Designing a minibinder against the hemin receptor of Rhodospirillaceae

Target sequence: MLAGTKPLAMFCEVAGYCDYFPEDEFAPHVSSGRIVRREELYRHLVGGFITRCLYYALPSHEWRMEAAHAIQKAIFTGSRRGSEADDVRLGQLLGYSREEISAFMDHMRRSRYLRMQL

Starting binder sequence: RLAELVEASEEFVNGGGGSWNDSAALDPDTSPFEPREVAVEYDEDGEIERAAILFQKPSGRTALVQLDLRNQ

The two are predicted to dock like this:
């Protein structure tokens, strides 16, 4: 998957409720240095929930990890409200095409009233 | 009021809403997310100020919805 067209993969689950991550698939490549791995824990404002995110990137695209981390940290910890620009930026960092990002944003806009309460 | 927020959040996550997460591509489970945990913060008048709702599929995949109602 990362070997082709996707420079950064990001897998997120709530800690303590799910530990289903594709670590075995990536482990040989991480050990060989062909893929860089980063783990981050984000403590949410409400309820003490912690989201665990695993990032995998090609070495030439490691800067994408830091950029994605900054966005996720701000949103999950509540230091600022997430925006459409954040969602577009994340999609770009993850290597999705303009058409894939546009489709994702169209789905998000259909939920507009629900998002205003989030 | 809380039940309405949970229902709206459930409809949102099951309608394809939410942030980017590559876990979805690896999960063959098409079952809907179900609410698993709810955390609520109340203001001094007893109105819901903030909430977090944890959803989970049978496969174990999670989604967390955060609501900030202070600005509404």
């Amino acid at each position: 998957m990362l070997a082709g067209t996707k420079p950064l993969a990001m897998f997120c689950e709530v800690a303590g409720y799910c530990d289903y991550f594709p670590e075995d698939e990536f482990a040989p490549h991480v050990s060989s240095g062909r893929i860089v791995r980063r783990e981050e824990l984000y403590r949410h404002l409400v309820g003490g929930f912690i989201t665990r995110c695993l990032y995998y990137a090609l070495p030439s695209h490691e800067w994408r990890m830091e950029a994605a981390h900054a966005i996720q940290k701000a949103i999950f910890t509540g230091s600022r409200r997430g925006s459409e620009a954040d969602d577009v930026r994340l999609g770009q960092l993850l290597g999705y095409s303009r058409e894939e990002i546009s489709a994702f944003m169209d789905h998000m806009r259909r939920s507009r009233y629900l998002r205003m309460q989030l | 009021r809380l039940a309405e927020l949970v229902e709206a959040s459930e409809e949102f996550v099951n309608g394809g809403g939410g942030s980017w997460n590559d876990s979805a591509a690896l999960d063959p489970d098409t079952s809907p997310f179900e609410p698993r945990e709810v955390a609520v913060e109340y203001d001094e008048d007893g109105e819901i100020e903030r909430a977090a709702i944890l959803f989970q599929k049978p496969s174990g995949r999670t989604a967390l919805v955060q609501l900030d109602l202070r600005n509404q």

All structures and changes in binding described here are computed predictions, not experimental observations.

Trial 1. Which binds the target more tightly, the starting design or a variant with Asn21 to Pro, Glu41 to Asp and Ala52 to Leu? Prediction: the starting design, by a large margin. In it, Asn21 hydrogen-bonds to the backbone of target Cys12, Glu41 lies against target Val46, and Ala52 meets target Val46 and Phe49. The variant cannot be placed reliably on the target. Proline may disturb the loop, or leucine may crowd the strand contact, but no single mutation can be blamed.

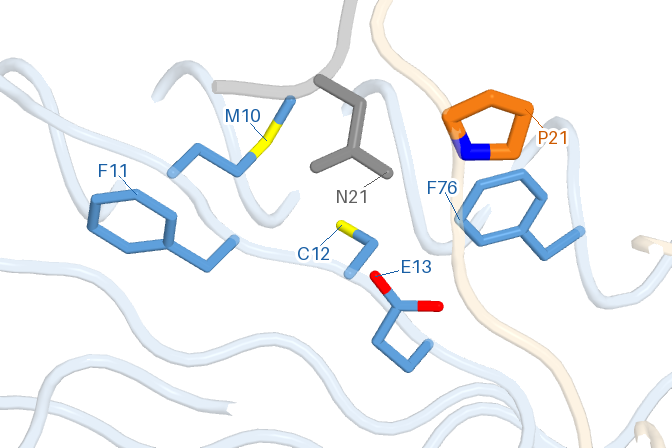
Asn21 to Pro, overlaid on the earlier pose near target Met10 to Glu13, with the old side chain gray, the new one orange and target residues blue. Each close-up shows one of several predicted models, with close polar atoms joined by dashes; the discussion ignores those that don't recur across predictions.

Trial 2. Is binding lower or higher after Arg50 to His? Prediction: neither; it is essentially the same. Both side chains rest against target Val46 from the binder's second strand, so this contact does not seem to need arginine's length or charge.

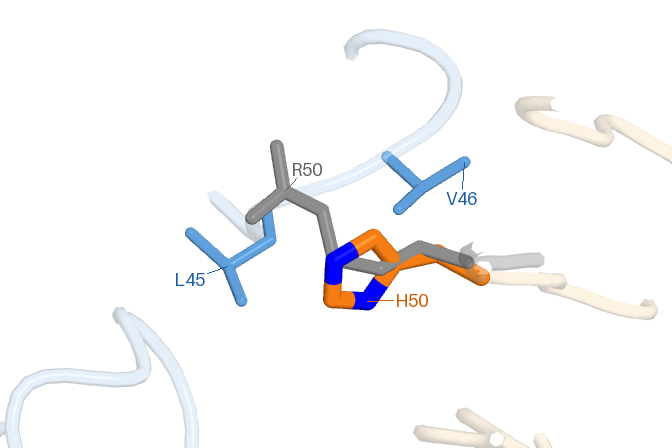
Arg50 to His beside target Leu45 and Val46.

Trial 3. Does Thr62 to Tyr make the binder hold the target more tightly? Prediction: no, binding is weaker. Thr62, on the third strand, hydrogen-bonds to target Glu13 and the backbone of Val14, and nestles against Val14 and Tyr17. With tyrosine, no dependable pose emerges. A bulky ring probably cannot fit where the small hydroxyl-bearing side chain does.

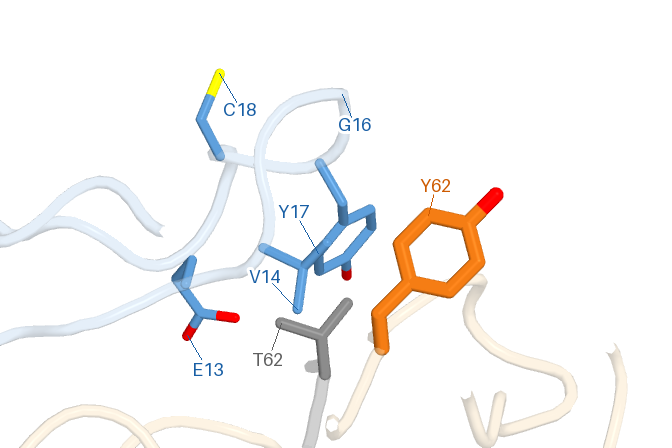
Thr62 to Tyr near target Glu13, Val14 and Tyr17.

Trial 4. Would Arg61 to Met improve on the best design so far? Prediction: no, it is a sideways move. Arg61, also on the third strand, forms a salt bridge with target Glu13, whereas methionine only grazes target Glu13 and Cys18. The charge pair apparently adds little.

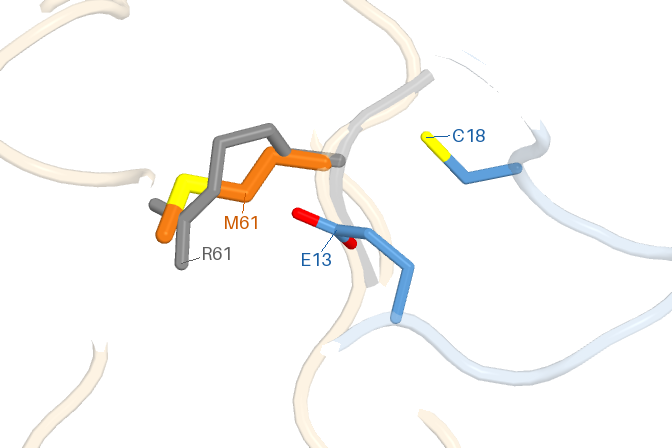
Arg61 to Met near target Glu13 and Cys18.

Trial 5. Which binds more tightly, the best design so far or a variant with Glu11 to Arg, Asn21 to Phe and Gln72 to Arg? Prediction: neither; they look equivalent. Binder position 21 trades its hydrogen bond to target Cys12 for packing against target Tyr96 and Phe104. Position 11 has no lasting contact either way, and position 72 loses a faint touch on target Met116. Gains and losses may cancel.

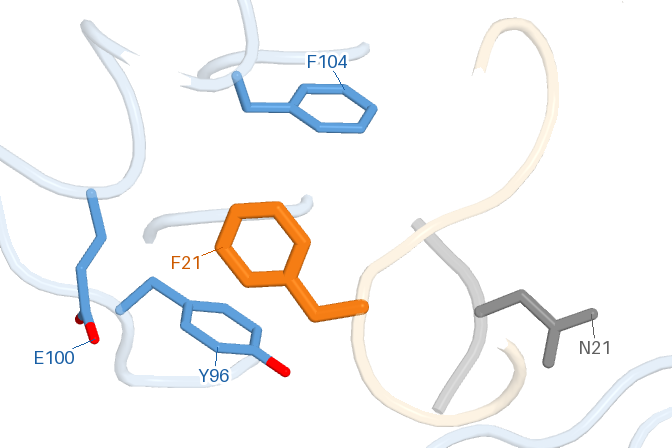
Asn21 to Phe near target Tyr96 and Phe104, with the old binder overlaid on the new pose.

Trial 6. Does binding fall or rise after Asp22 to Tyr? Prediction: it stays about level. Asp22, in the second helix, makes a salt bridge with target Lys6, hydrogen-bonds to Tyr96 and the Met10 backbone, and touches Phe11. Tyrosine holds none of these steadily. The contacts do not explain why so large a loss is tolerated.

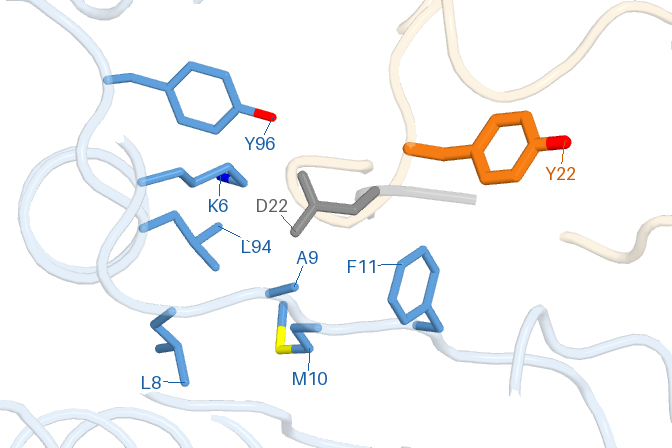
Asp22 to Tyr near target Lys6, Met10, Phe11 and Tyr96.

Trial 7. Does a Leu67 to Tyr variant bind more tightly than the best design so far? Prediction: no, binding is essentially unchanged. This third-strand side chain shifts from target Gln117 to Leu118, while binder Arg50 and Ala52 lose touch with target Val46. The ring seems to relocate packing without adding to it.

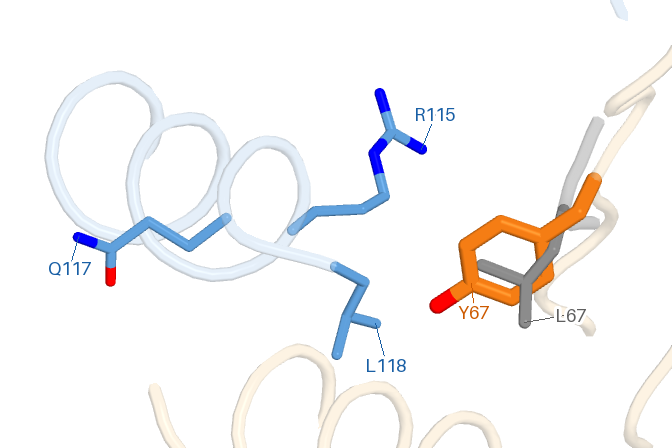
Leu67 to Tyr beside target Gln117 and Leu118.

Trial 8. Would Ser9 to Val improve the design? Prediction: yes, it is an improvement. Neither side chain has a steady target contact from this spot in the first helix. Elsewhere, binder Gln66 gains a hydrogen bond to the backbone of target Leu45, and the backbone of binder Arg70 gains one to target Arg81. The effect may be indirect, through how the binder sits. Val9 is carried forward.

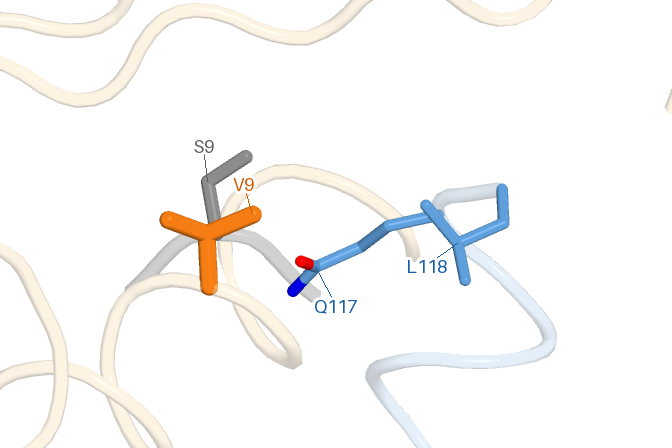
Ser9 to Val, with target Gln117 and Leu118.

Trial 9. Which binds more tightly, the best design so far or its Gly15 to Ala variant? Prediction: they look equivalent. At the end of the first helix, both residues hydrogen-bond to target His107 through their backbone, which an added methyl group need not disturb.

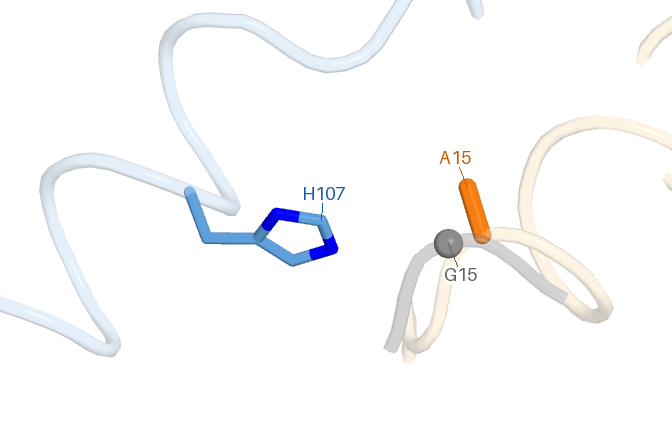
Gly15 to Ala beside target His107.

Trial 10. Is binding lower or higher after Gly16 to Pro? Prediction: essentially the same. The backbone hydrogen bond from this binder loop residue to target His107 fades to a light touch, and that of binder Gly15 is lost. The backbone of binder Phe12 bonds to His107 instead, which may compensate.

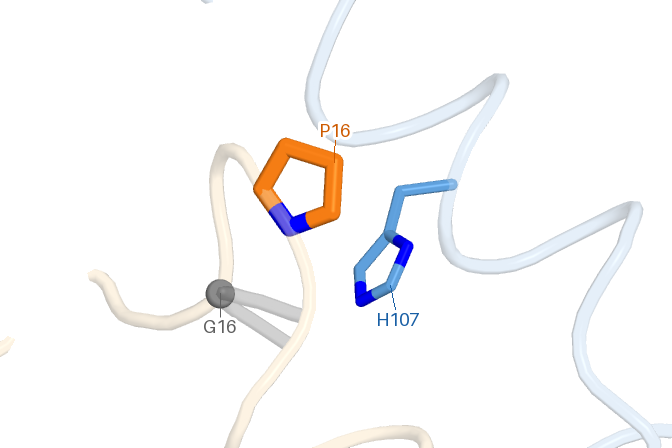
Gly16 to Pro near target His107, with the old binder overlaid on the new pose.

Trial 11. Does Phe12 to Glu give tighter binding than the best design so far? Prediction: yes, it binds more tightly. Phe12, in the first helix, rests only on target Met108 at this stage. Glutamate lies along target Ser111 to Leu114 and hydrogen-bonds to the backbones of Arg112, Tyr113 and Leu114, while its own backbone bonds to His107. A carboxylate can accept bonds from several backbone NH groups, as a phenyl ring cannot, which probably explains the gain. Binder Leu5 also picks up target Tyr113. Glu12 is kept.

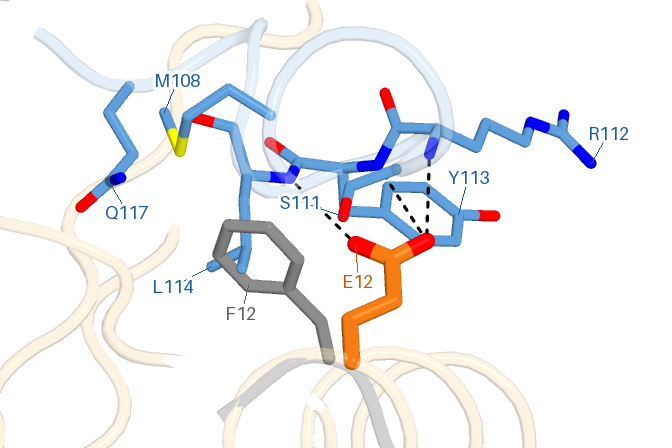
Phe12 to Glu near target Met108 and Ser111 to Leu114.

Trial 12. Would Ala3 to Glu, Glu10 to Gln and Ser19 to Gly together improve the design? Prediction: yes, they are a step up. Positions 3 and 10, in the first helix, stay clear of the target, and loop position 19 only brushes target Phe104 before and after. The backbone of binder Gly17 gains a hydrogen bond to target His107. A more flexible loop might allow this, but the mutations' shares cannot be separated. All three are carried forward.

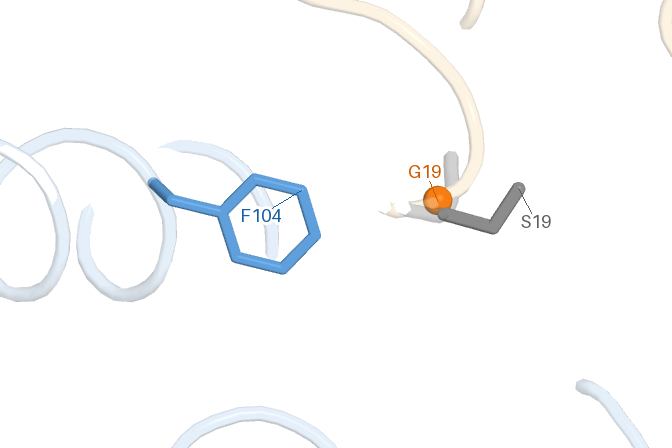
Ser19 to Gly near target Phe104.

Trial 13. Which binds more tightly, the best design so far or its Gly16 to Val variant? Prediction: the best design so far. Gly16 now only skims target His107, whereas valine bonds to it through the backbone and presses against target Phe104, His107, Met108 and Leu114. However, the backbones of binder Glu12 and Gly17 lose their bonds to His107, and that of Gly18 loses its bond to target Gln117. Since proline was tolerated in an earlier design, the cost may come from valine displacing its neighbors rather than from a strict need for glycine.

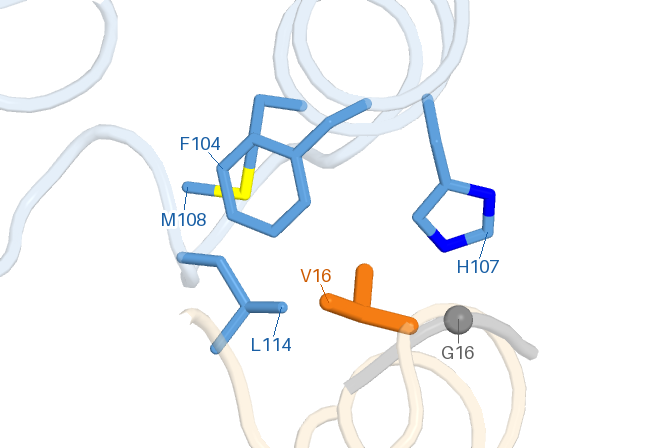
Gly16 to Val among target Phe104, His107, Met108 and Leu114.

Trial 14. Does binding fall or rise after Gln56 to Asn? Prediction: it falls. Gln56, on the second strand, hydrogen-bonds to the backbone of target Tyr17. Asparagine offers the same amide one carbon shorter and makes no stable contact, so reach probably matters. New contacts from binder Leu26 and Asp27 to target Tyr20 do not make up the difference.

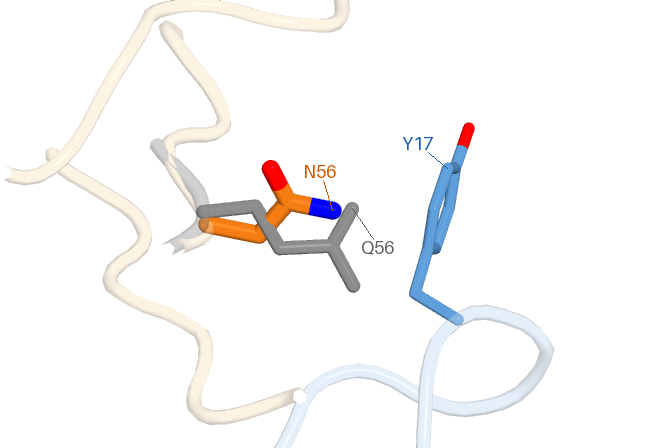
Gln56 to Asn beside target Tyr17.

Trial 15. Does an Ala63 to Val variant bind more tightly than the best design so far? Prediction: yes, it does. Neither residue holds a contact with the target, and the only changes are losses: binder Gly18 from target Gln117, and binder Asp22's packing on target Met10. The contacts do not account for the gain, though valine favors strands and may steady the third one. Val63 is kept.

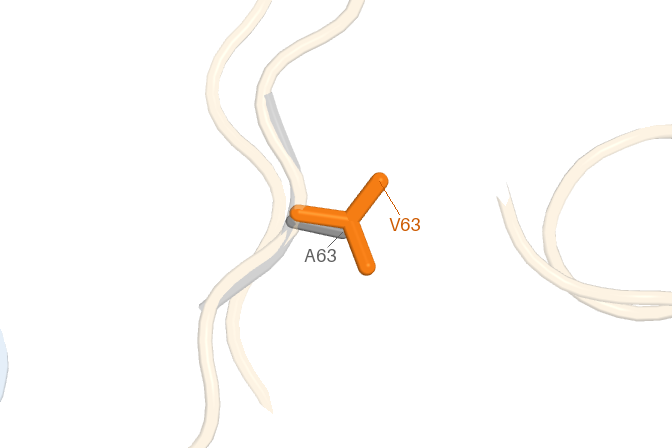
Ala63 to Val, with no target residue close enough to draw.

Trial 16. Would Glu37 to Lys improve the design? Prediction: no, it is a setback. Glu37, on the first strand, hydrogen-bonds to target Tyr17 and lies against both it and Phe49. Lysine keeps only the Phe49 contact, which suggests that the tyrosine prefers a hydrogen-bond acceptor here.

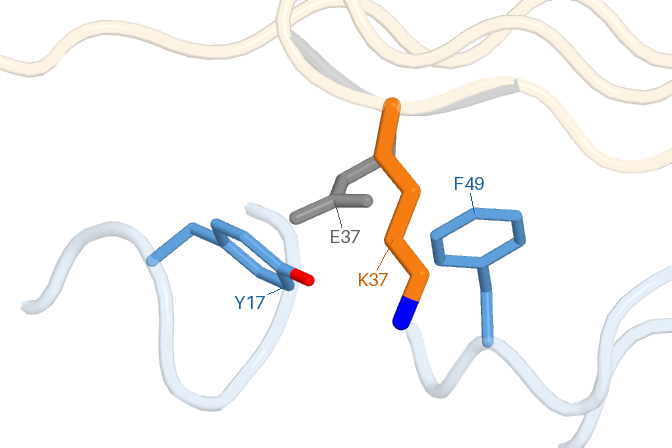
Glu37 to Lys near target Tyr17 and Phe49.

The best design overall is the one from trial 15, carrying Ala3 to Glu, Ser9 to Val, Glu10 to Gln, Phe12 to Glu, Ser19 to Gly and Ala63 to Val. It is predicted to bind far better than the starting design, with a confidently modelled interface.

Final binder sequence: RLEELVEAVQEEVNGGGGGWNDSAALDPDTSPFEPREVAVEYDEDGEIERAAILFQKPSGRTVLVQLDLRNQ

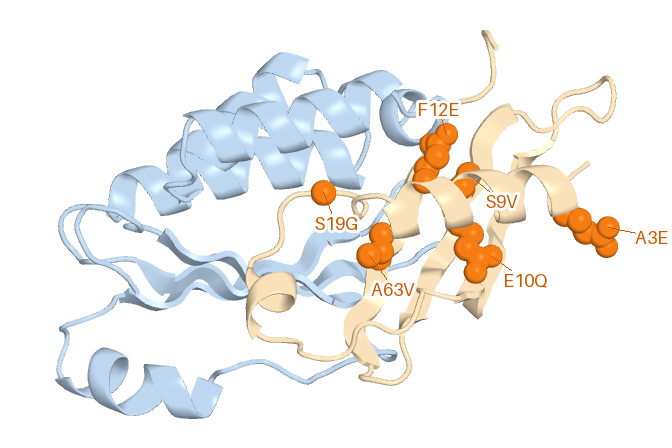
The final complex, with the target pale blue, the binder pale orange and side chains that differ from the start as orange spheres.

The predictions favor a binder with well-placed polar groups. They want glutamate at binder position 12 for the target backbone from Arg112 to Leu114. Around target Glu13, Val14 and Tyr17, they favor a small hydroxyl-bearing residue at binder position 62, glutamine's reach at 56 and an acceptor at 37. Valine is favored at binder positions 9 and 63, perhaps indirectly, although Val9 does touch target Tyr113 in the final model.

Hydrophobic contacts complete the modelled interface. Binder Trp20 sits among target Leu90, Leu94, Tyr96, Ile101 and Phe104, and binder Leu54 and Leu64 cover target Phe49, though none of these three was varied. Binder positions 15, 22, 50, 61 and 67 tolerate the substitutions tried. The predictions argue against tyrosine at 62, asparagine at 56, lysine at 37, valine at 16, and the combination of Pro21, Asp41 and Leu52.